# Side-chain swaps in a nanobody against a Fido domain protein

The starting design is a 124-residue nanobody modelled against the N-terminal stretch and nearby helices of a Fido domain-containing protein from Actinomycetota. All structures and binding effects described here are computed, and none has been measured.

Target sequence: MKPLLPIPYEVVLRIHEDQIEKFGGMPGIRDEGLLESALAQPFASFGGVELYPSVVAKAARYGYGIIKNHPFADGNKRTGTALMFTFLRANGVRFKPRIEESYDVIITLAEGSMSYEELVSWIEAQI

Starting nanobody: QVQLVETGGGLVQPGGSLRLSCAASGFISDKDLAGWARQVPGKGLEWVSYISGSGYATYQSSVKGRFTISRDNAKSTVYLQMNSLKPEDTAVYYCARYGVEISGSSYRIVSDYWGQGTQVTVSS

Computed backbone of the complex, before any changes:
Amino acid sequence: MKPLLPIPYEVVLRIHEDQIEKFGGMPGIRDEGLLESALAQPFASFGGVELYPSVVAKAARYGYGIIKNHPFADGNKRTGTALMFTFLRANGVRFKPRIEESYDVIITLAEGSMSYEELVSWIEAQI
Amino acid sequence: QVQLVETGGGLVQPGGSLRLSCAASGFISDKDLAGWARQVPGKGLEWVSYISGSGYATYQSSVKGRFTISRDNAKSTVYLQMNSLKPEDTAVYYCARYGVEISGSSYRIVSDYWGQGTQVTVSS
Repeated sequence: MKPLLPIPYEVVLRIHEDQIEKFGGMPGIRDEGLLESALAQPFASFGGVELYPSVVAKAARYGYGIIKNHPFADGNKRTGTALMFTFLRANGVRFKPRIEESYDVIITLAEGSMSYEELVSWIEAQI
Repeated sequence: QVQLVETGGGLVQPGGSLRLSCAASGFISDKDLAGWARQVPGKGLEWVSYISGSGYATYQSSVKGRFTISRDNAKSTVYLQMNSLKPEDTAVYYCARYGVEISGSSYRIVSDYWGQGTQVTVSS
């Protein structure tokens, strides 16, 4: 069984740059430590056991982590969402939620009203 | 075809240091994703560290601050410097390298290579 792999850092930066180019905002990283933490968390383990073993769990952790940690100057919601979709797609998961529903979920998450577990459940319902 | 060879494992006392090397035979793109994983016998494989083609490194929390991953693309070699070793670091360490194709804001993994592993034992 092949392990799941992190999104390459260069791709993370390109995704953010693309969001800024398309929709505006200040480019750049606001807090490199918070970015590092958000990118590392999907692959965290304890006692040899992965905390987020599935494709969906890791994708949600990317989205949740970027939105909550706010590591970029602007575009954190858009970038977190794009990372989540990109990870699902790169790992063969067909995920095509309605655009309006996706915005509602991401806003709820950013406002602190949605838990990580609720985000995972939402993604699973859309597959 | 590419073969990865890990070297540098061995027996060391707690608090000691080892440097693992992973040399590739054959061509590997400088845009590959490379890393180290470890396995305690009878337990699952866990990622220890990875390093991107541009040199961005990430670490498991249990090794951050003690281990340093690096790469020398001219020699097709990836290193893991392990300091302040603890008995819980005892494992077989595997090098892995993955070819990455990047297209705009997307990517795919197009190849994967794994070494045969090198034993690290931390014991009094």

Residues are numbered sequentially along each chain, not by an antibody scheme. The nanobody's Leu33 in CDR1, Tyr50 in CDR2, Tyr98, Val100 and Ile109 in CDR3, and framework Trp47 and Trp114 line the target's proline-rich segment from Pro3 to Pro8. Its Ser52 and Ser54 hydrogen-bond to target Glu10, its Tyr107 lies where that segment meets the helices, and its Asp112 pairs with target Lys2. This design is the current lead as the series opens, and each mutant is built on, and compared with, the lead of the moment.

## 1. Serine 106 to glycine

Binding to the target is examined for serine 106 to glycine, in CDR3, and the prediction is parity with the current lead. The serine only grazes target Val11 and Arg89, and glycine just brushes target Thr86. Neighbouring nanobody Ser105 loses its contact with target Ile15, at little apparent cost. Serine stays.

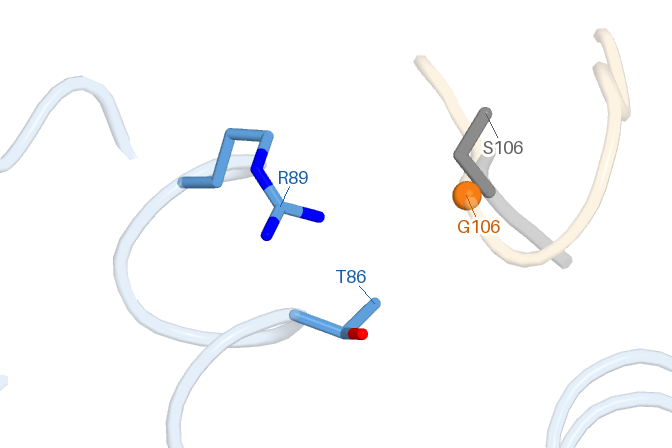
Serine 106 to glycine near target Thr86 and Arg89, with the old residue gray, the new one orange and the target's residues blue. Only one of the repeated predictions is pictured each time, with dashes for its possible hydrogen bonds; the text counts only contacts that most of the models share.

## 2. Tyrosine 107 to glutamine

When tyrosine 107 to glutamine is modelled, the complex is strongly destabilized. The CDR3 tyrosine nestles against target Ile7, Pro8, Val11, Thr86 and Ala90, whereas the mutant cannot be placed reliably on the target. A flexible, polar amide is probably a poor substitute for a broad ring on this mostly nonpolar patch.

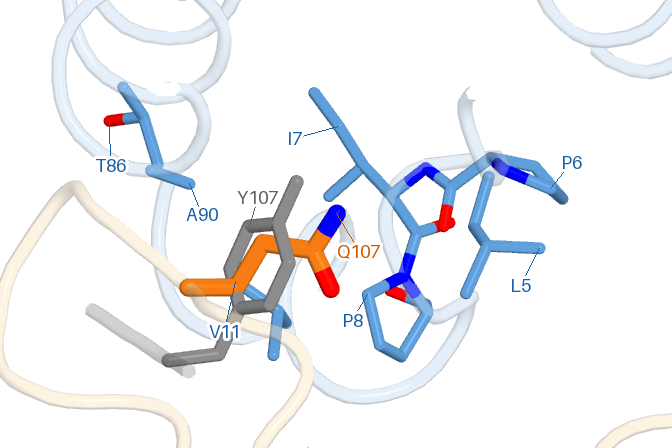
Tyrosine 107 to glutamine, overlaid on the lead's pose, with target Ile7, Pro8, Val11, Thr86 and Ala90.

## 3. Aspartate 112 to glutamate

Computed ranking places aspartate 112 to glutamate, in CDR3, about level with the current lead. Aspartate forms a salt bridge with target Lys2, while the longer glutamate rests against target Pro3 instead. The bridge itself thus seems replaceable, at least when the negative charge remains. Aspartate is kept.

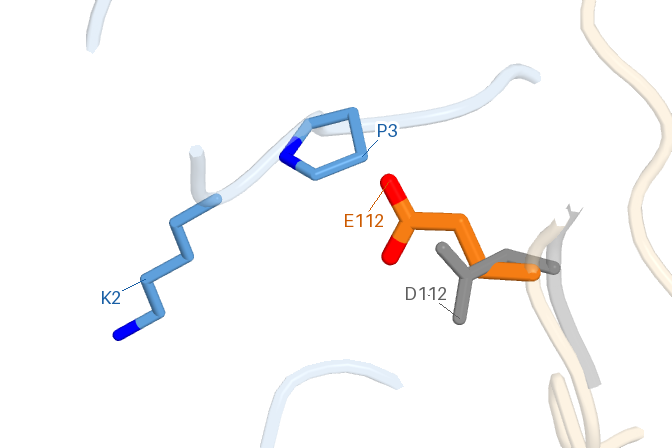
Aspartate 112 to glutamate beside target Lys2 and Pro3.

## 4. Isoleucine 109 to leucine

For isoleucine 109 to leucine, in CDR3, predicted binding roughly matches that of the current lead. Isoleucine sits against target Leu5, which the differently branched leucine hardly reaches. Nanobody Trp47 gains a hydrogen bond to the backbone of target Leu4, perhaps offsetting the looser fit. The swap is not carried forward.

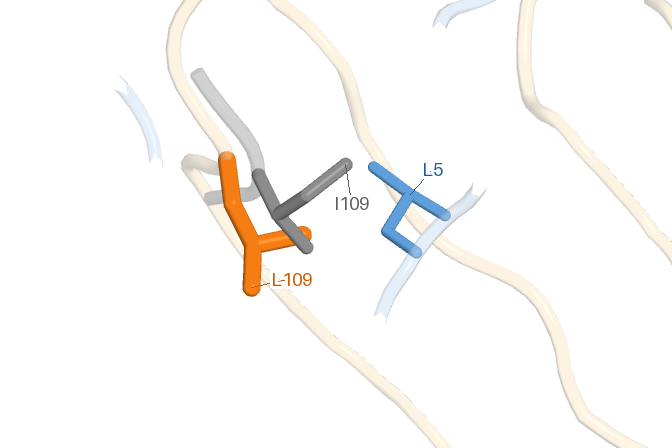
Isoleucine 109 to leucine beside target Leu5.

## 5. Aspartate 112 to valine

Modelling aspartate 112 to valine gives a much less stable complex. The salt bridge to target Lys2 disappears, and valine finds no lasting partner. Nanobody Leu45 gains contact with target Pro3, and nanobody Trp47 with target Leu4 and Pro6, but these do not compensate. Since glutamate is tolerated, the lost charge is a likely cause.

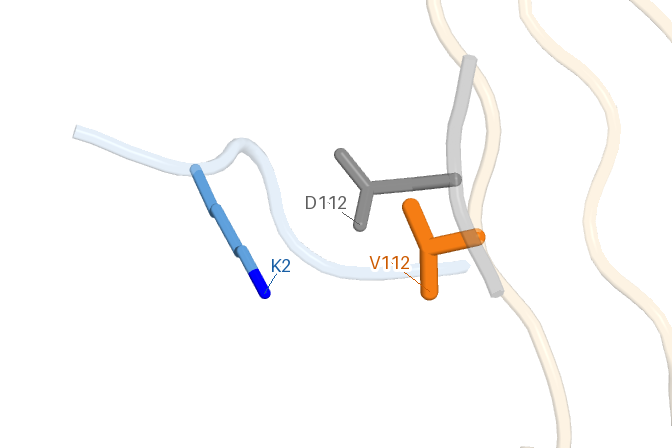
Aspartate 112 to valine with target Lys2.

## 6. Serine 106 to arginine

Evaluation against the target puts serine 106 to arginine below the current lead in predicted binding. Where serine only skims target Arg89, arginine presses against it and brings two positive charges together. Repulsion plausibly explains the loss. The salt bridge from nanobody Lys64 to target Glu36 also goes, as does the contact of nanobody Ser105 with target Ile15, though the glycine mutant loses the latter without harm.

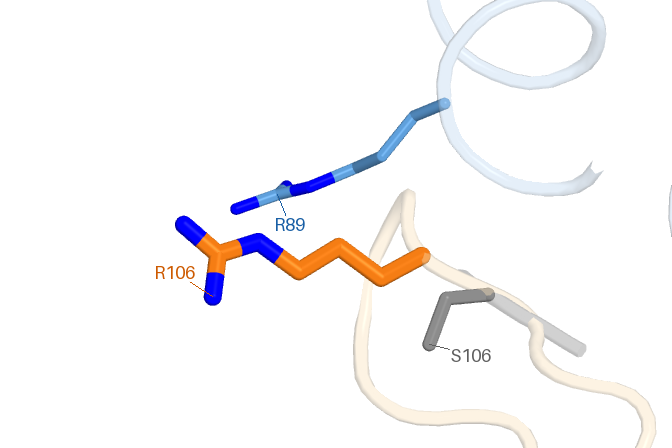
Serine 106 to arginine beside target Arg89.

## 7. Aspartate 112 to leucine

Binding is computed for aspartate 112 to leucine, and the result is a large loss relative to the current lead. Leucine gives up the bridge to target Lys2, holds no contact of its own, and the nanobody shifts. Its Leu45 and Trp47 pick up target Pro3 and Pro6, while its Ser54, Lys64 and Ser105 lose contacts with target Glu10, Glu36 and Ile15, respectively. As with valine, a hydrocarbon seems unable to stand in for the acid.

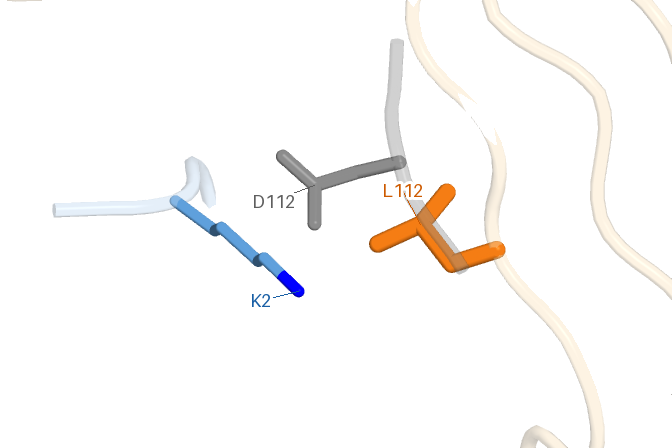
Aspartate 112 to leucine with target Lys2.

## 8. Threonine 58 to asparagine

When threonine 58 to asparagine is modelled in CDR2, the complex is destabilized. Both side chains lie against target Ala40, so the contacts do not explain the difference. One possibility is that the more polar amide sheds water without gaining a hydrogen bond in return.

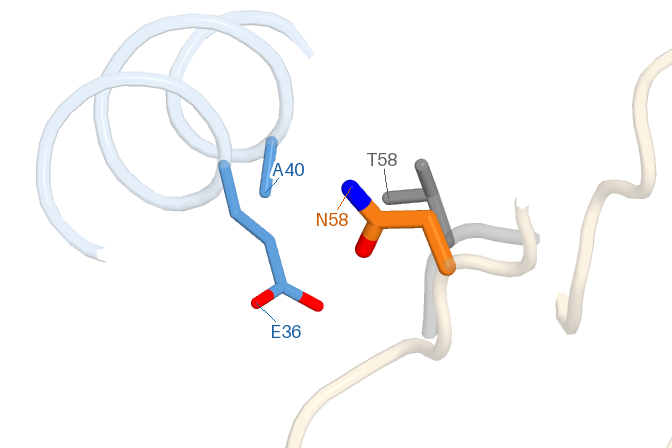
Threonine 58 to asparagine near target Glu36 and Ala40.

## 9. Leucine 33 to valine

The calculation ranks leucine 33 to valine, in CDR1, above the current lead. Leucine touches target Pro6, whereas valine meets target Leu5 and Pro8. In the nanobody framework, Leu45 and Glu46 settle against target Pro3 and Ser45, and Trp47 hydrogen-bonds to the backbone of target Leu4. The shorter side chain may let the proline-rich segment seat more closely. This mutant becomes the current lead.

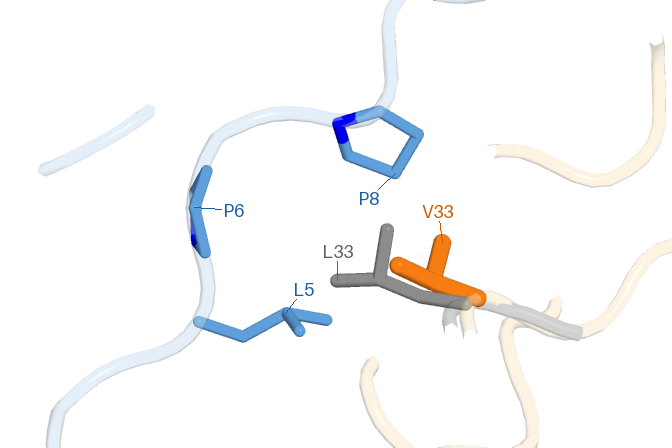
Leucine 33 to valine with target Leu5, Pro6 and Pro8.

## 10. Isoleucine 109 to leucine, alongside Val33

Binding is examined for isoleucine 109 to leucine on the new lead, and the prediction is a loss. As before, firm contact with target Leu5 dwindles to a light touch. The nanobody's Trp47 hydrogen bond is already present in this lead, so it may no longer be available as compensation. A swap that is neutral in one background can be costly in another.

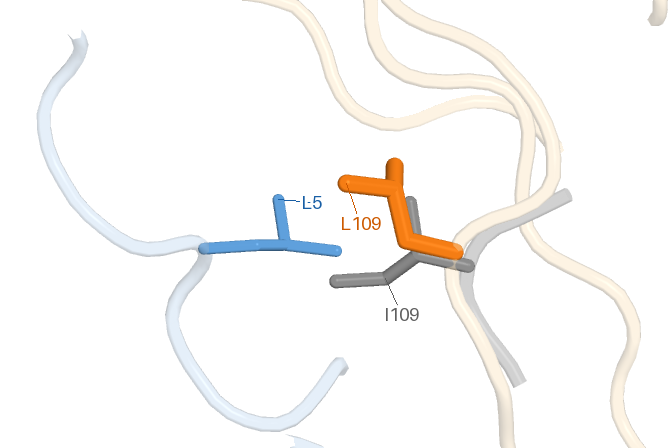
Isoleucine 109 to leucine next to target Leu5.

## 11. Tyrosine 107 to lysine

With tyrosine 107 to lysine, the modelled complex is greatly destabilized. The tyrosine spans target Ile7, Pro8, Val11, Thr86 and Ala90, while the mutant yields no trustworthy arrangement from which to read contacts. Lysine has length but no flat face, and its charge would probably be costly to bury here.

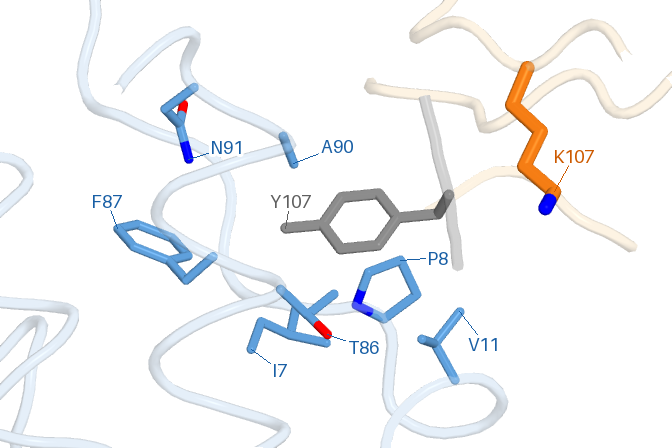
Tyrosine 107 to lysine, overlaid on the lead's pose, with target Ile7, Pro8, Val11, Thr86 and Ala90.

## 12. Threonine 58 to alanine

Predicted binding places threonine 58 to alanine above the current lead. Threonine by now only brushes target Ala40, and alanine makes no persistent contact. Nanobody Val33 loses target Leu5, and nanobody Tyr98 loses a hydrogen bond to the backbone of target Pro3, so the contacts do not account for the gain. Together with the asparagine result, it suggests that a small side chain without polar groups suits this spot. The mutant, carrying Val33 and Ala58, becomes the current lead.

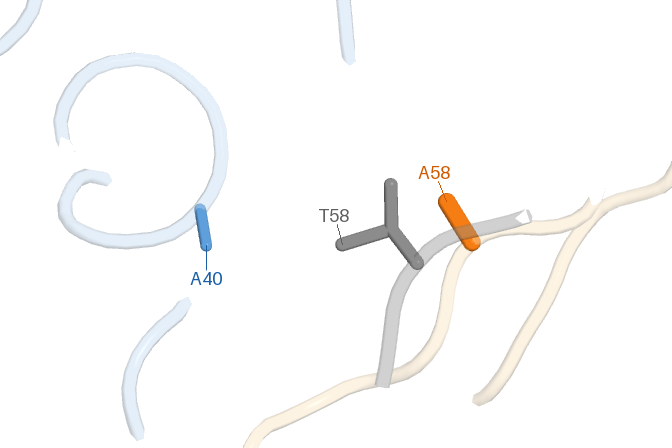
Threonine 58 to alanine near target Ala40.

## 13. Tyrosine 107 to lysine, alongside Val33 and Ala58

For tyrosine 107 to lysine in this background, the computed result is a large loss of binding. The tyrosine here covers target Ile7, Val11, Thr86 and Ala90, and its backbone hydrogen-bonds to that threonine. The lysine mutant again has no dependable placement, so the gain elsewhere does not appear to lessen the need for the ring.

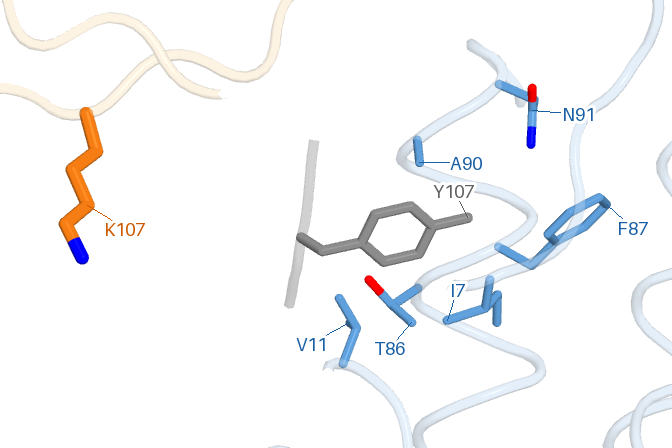
Tyrosine 107 to lysine, overlaid on the lead's pose, with target Ile7, Val11, Thr86, Phe87, Ala90 and Asn91.

## 14. Serine 111 to tyrosine

When serine 111 to tyrosine is modelled, the complex is stabilized. Neither residue keeps in contact with the target, so the interface offers no direct explanation. The larger side chain might help hold CDR3 in a suitable shape, but that is conjecture. Tyr111 joins Val33 and Ala58 in the current lead.

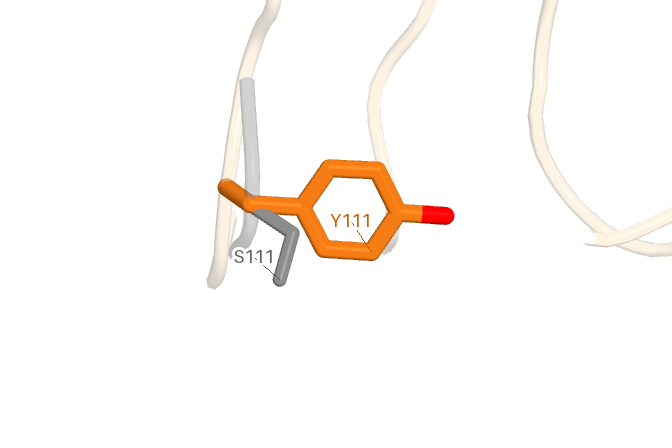
Serine 111 to tyrosine, with no target residue near enough to be drawn.

## 15. Serine 106 to asparagine

The computed comparison puts serine 106 to asparagine about level with the current lead. Serine lightly touches target Ile15 and Thr86, while asparagine hydrogen-bonds to target Thr86 and Arg89 and leans on the latter. Such bonds often just replace bonds to water, which may be why they bring no clear benefit. Serine remains.

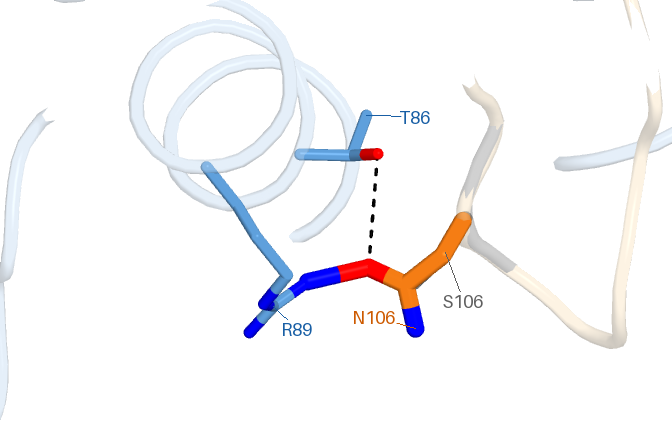
Serine 106 to asparagine with target Thr86 and Arg89.

## 16. Serine 52 to threonine

Binding is examined for serine 52 to threonine, in CDR2, and parity with the current lead is predicted. Threonine preserves the hydrogen bond to target Glu10 and adds packing against it. Nanobody Lys43 and Val100 also gain contact with target Gly48 and Val11, respectively. The hydroxyl common to both residues probably does the useful work, and the lead is unchanged.

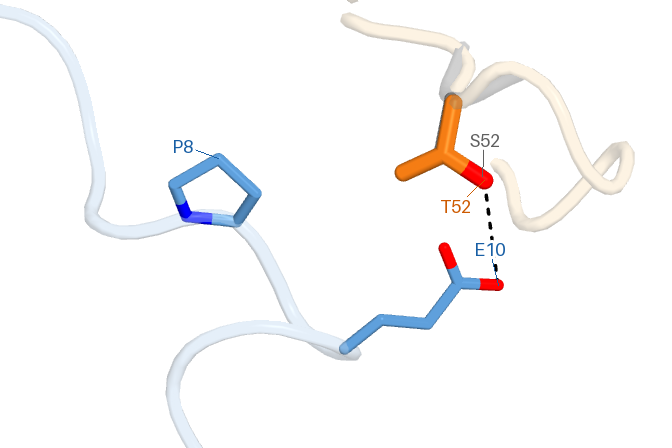
Serine 52 to threonine with target Pro8 and Glu10.

## 17. Tyrosine 56 to glutamine

Modelling tyrosine 56 to glutamine, in CDR2, leaves the stability of the complex essentially unaffected. Like tyrosine, glutamine lies against target Tyr9 and hydrogen-bonds to target Glu36. Nanobody Glu46 moves its packing from target Glu50 to Ser45. The nanobody's Trp47 and Ser54 gain hydrogen bonds to target Leu4 and Glu10, while its Tyr50 loses contact with target Pro8 and Tyr9. These changes seem to balance, and tyrosine stays.

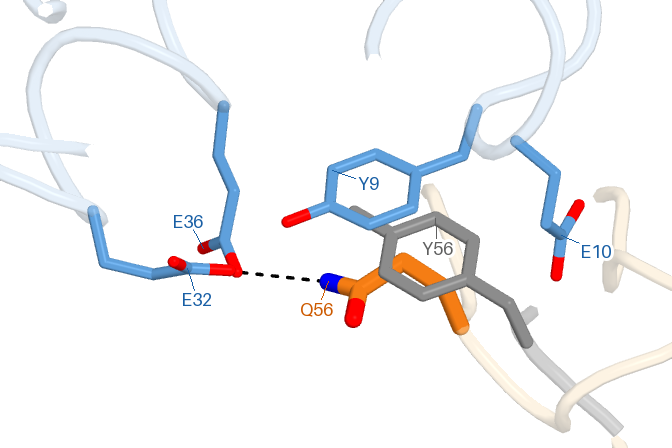
Tyrosine 56 to glutamine with target Tyr9, Glu10, Glu32 and Glu36.

## 18. Tyrosine 56 to valine

The prediction places tyrosine 56 to valine roughly level with the current lead. Valine still meets target Tyr9 but cannot hydrogen-bond to target Glu36, which suggests that the bond and the ring are both dispensable. Nanobody Glu46 again trades target Glu50 for Ser45, and nanobody Trp47 gains target Leu4 and Leu5, while nanobody Leu45 and Tyr50 release target Lys2 and Pro8. The swap is not adopted.

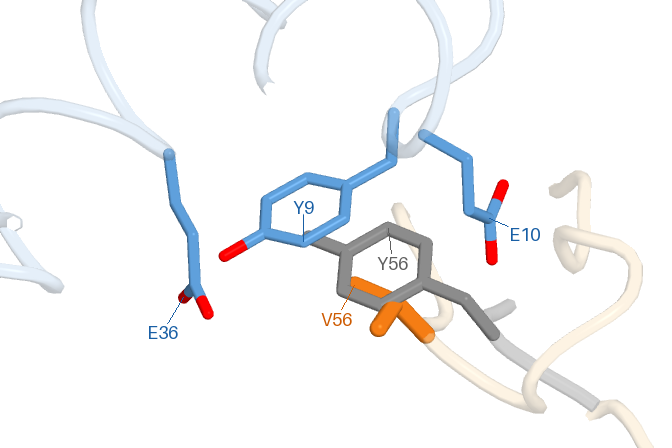
Tyrosine 56 to valine with target Tyr9, Glu10 and Glu36.

## What the predictions favor

The best design overall combines leucine 33 to valine, threonine 58 to alanine and serine 111 to tyrosine. It ranks far above the start in predicted binding, and its interface is modelled with confidence.

Its sequence: QVQLVETGGGLVQPGGSLRLSCAASGFISDKDVAGWARQVPGKGLEWVSYISGSGYAAYQSSVKGRFTISRDNAKSTVYLQMNSLKPEDTAVYYCARYGVEISGSSYRIVYDYWGQGTQVTVSS

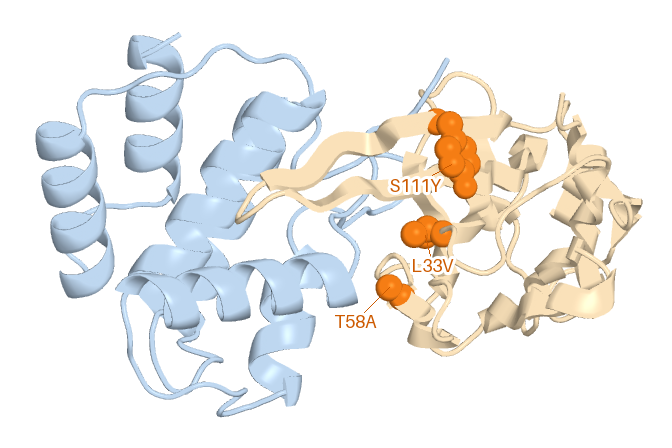
The whole final complex, with the target pale blue, the nanobody pale orange and the side chains that differ from the start as orange spheres.

The predictions favor a binder with two CDR3 anchors: tyrosine at 107, covering target Ile7, Val11, Thr86 and Ala90, and an acidic residue at 112, near target Lys2. Hydrophobic nanobody residues, including Leu45, Trp47, Tyr50, Tyr98 and Trp114, line the target's N-terminal segment, where valine at binder position 33 and isoleucine at 109 are preferred to leucine. Hydroxyls at binder positions 52 and 54 meet target Glu10.

Alanine at 58 and tyrosine at 111 are also favored, though neither holds a direct contact. Position 56 accepts tyrosine, glutamine or valine against target Tyr9, and position 106 accepts small neutral residues. The swaps to avoid are those that trade the ring at 107 for a flexible polar chain, replace the acid at 112 with a hydrocarbon, put asparagine at 58, or bring a positive charge at 106 up against target Arg89.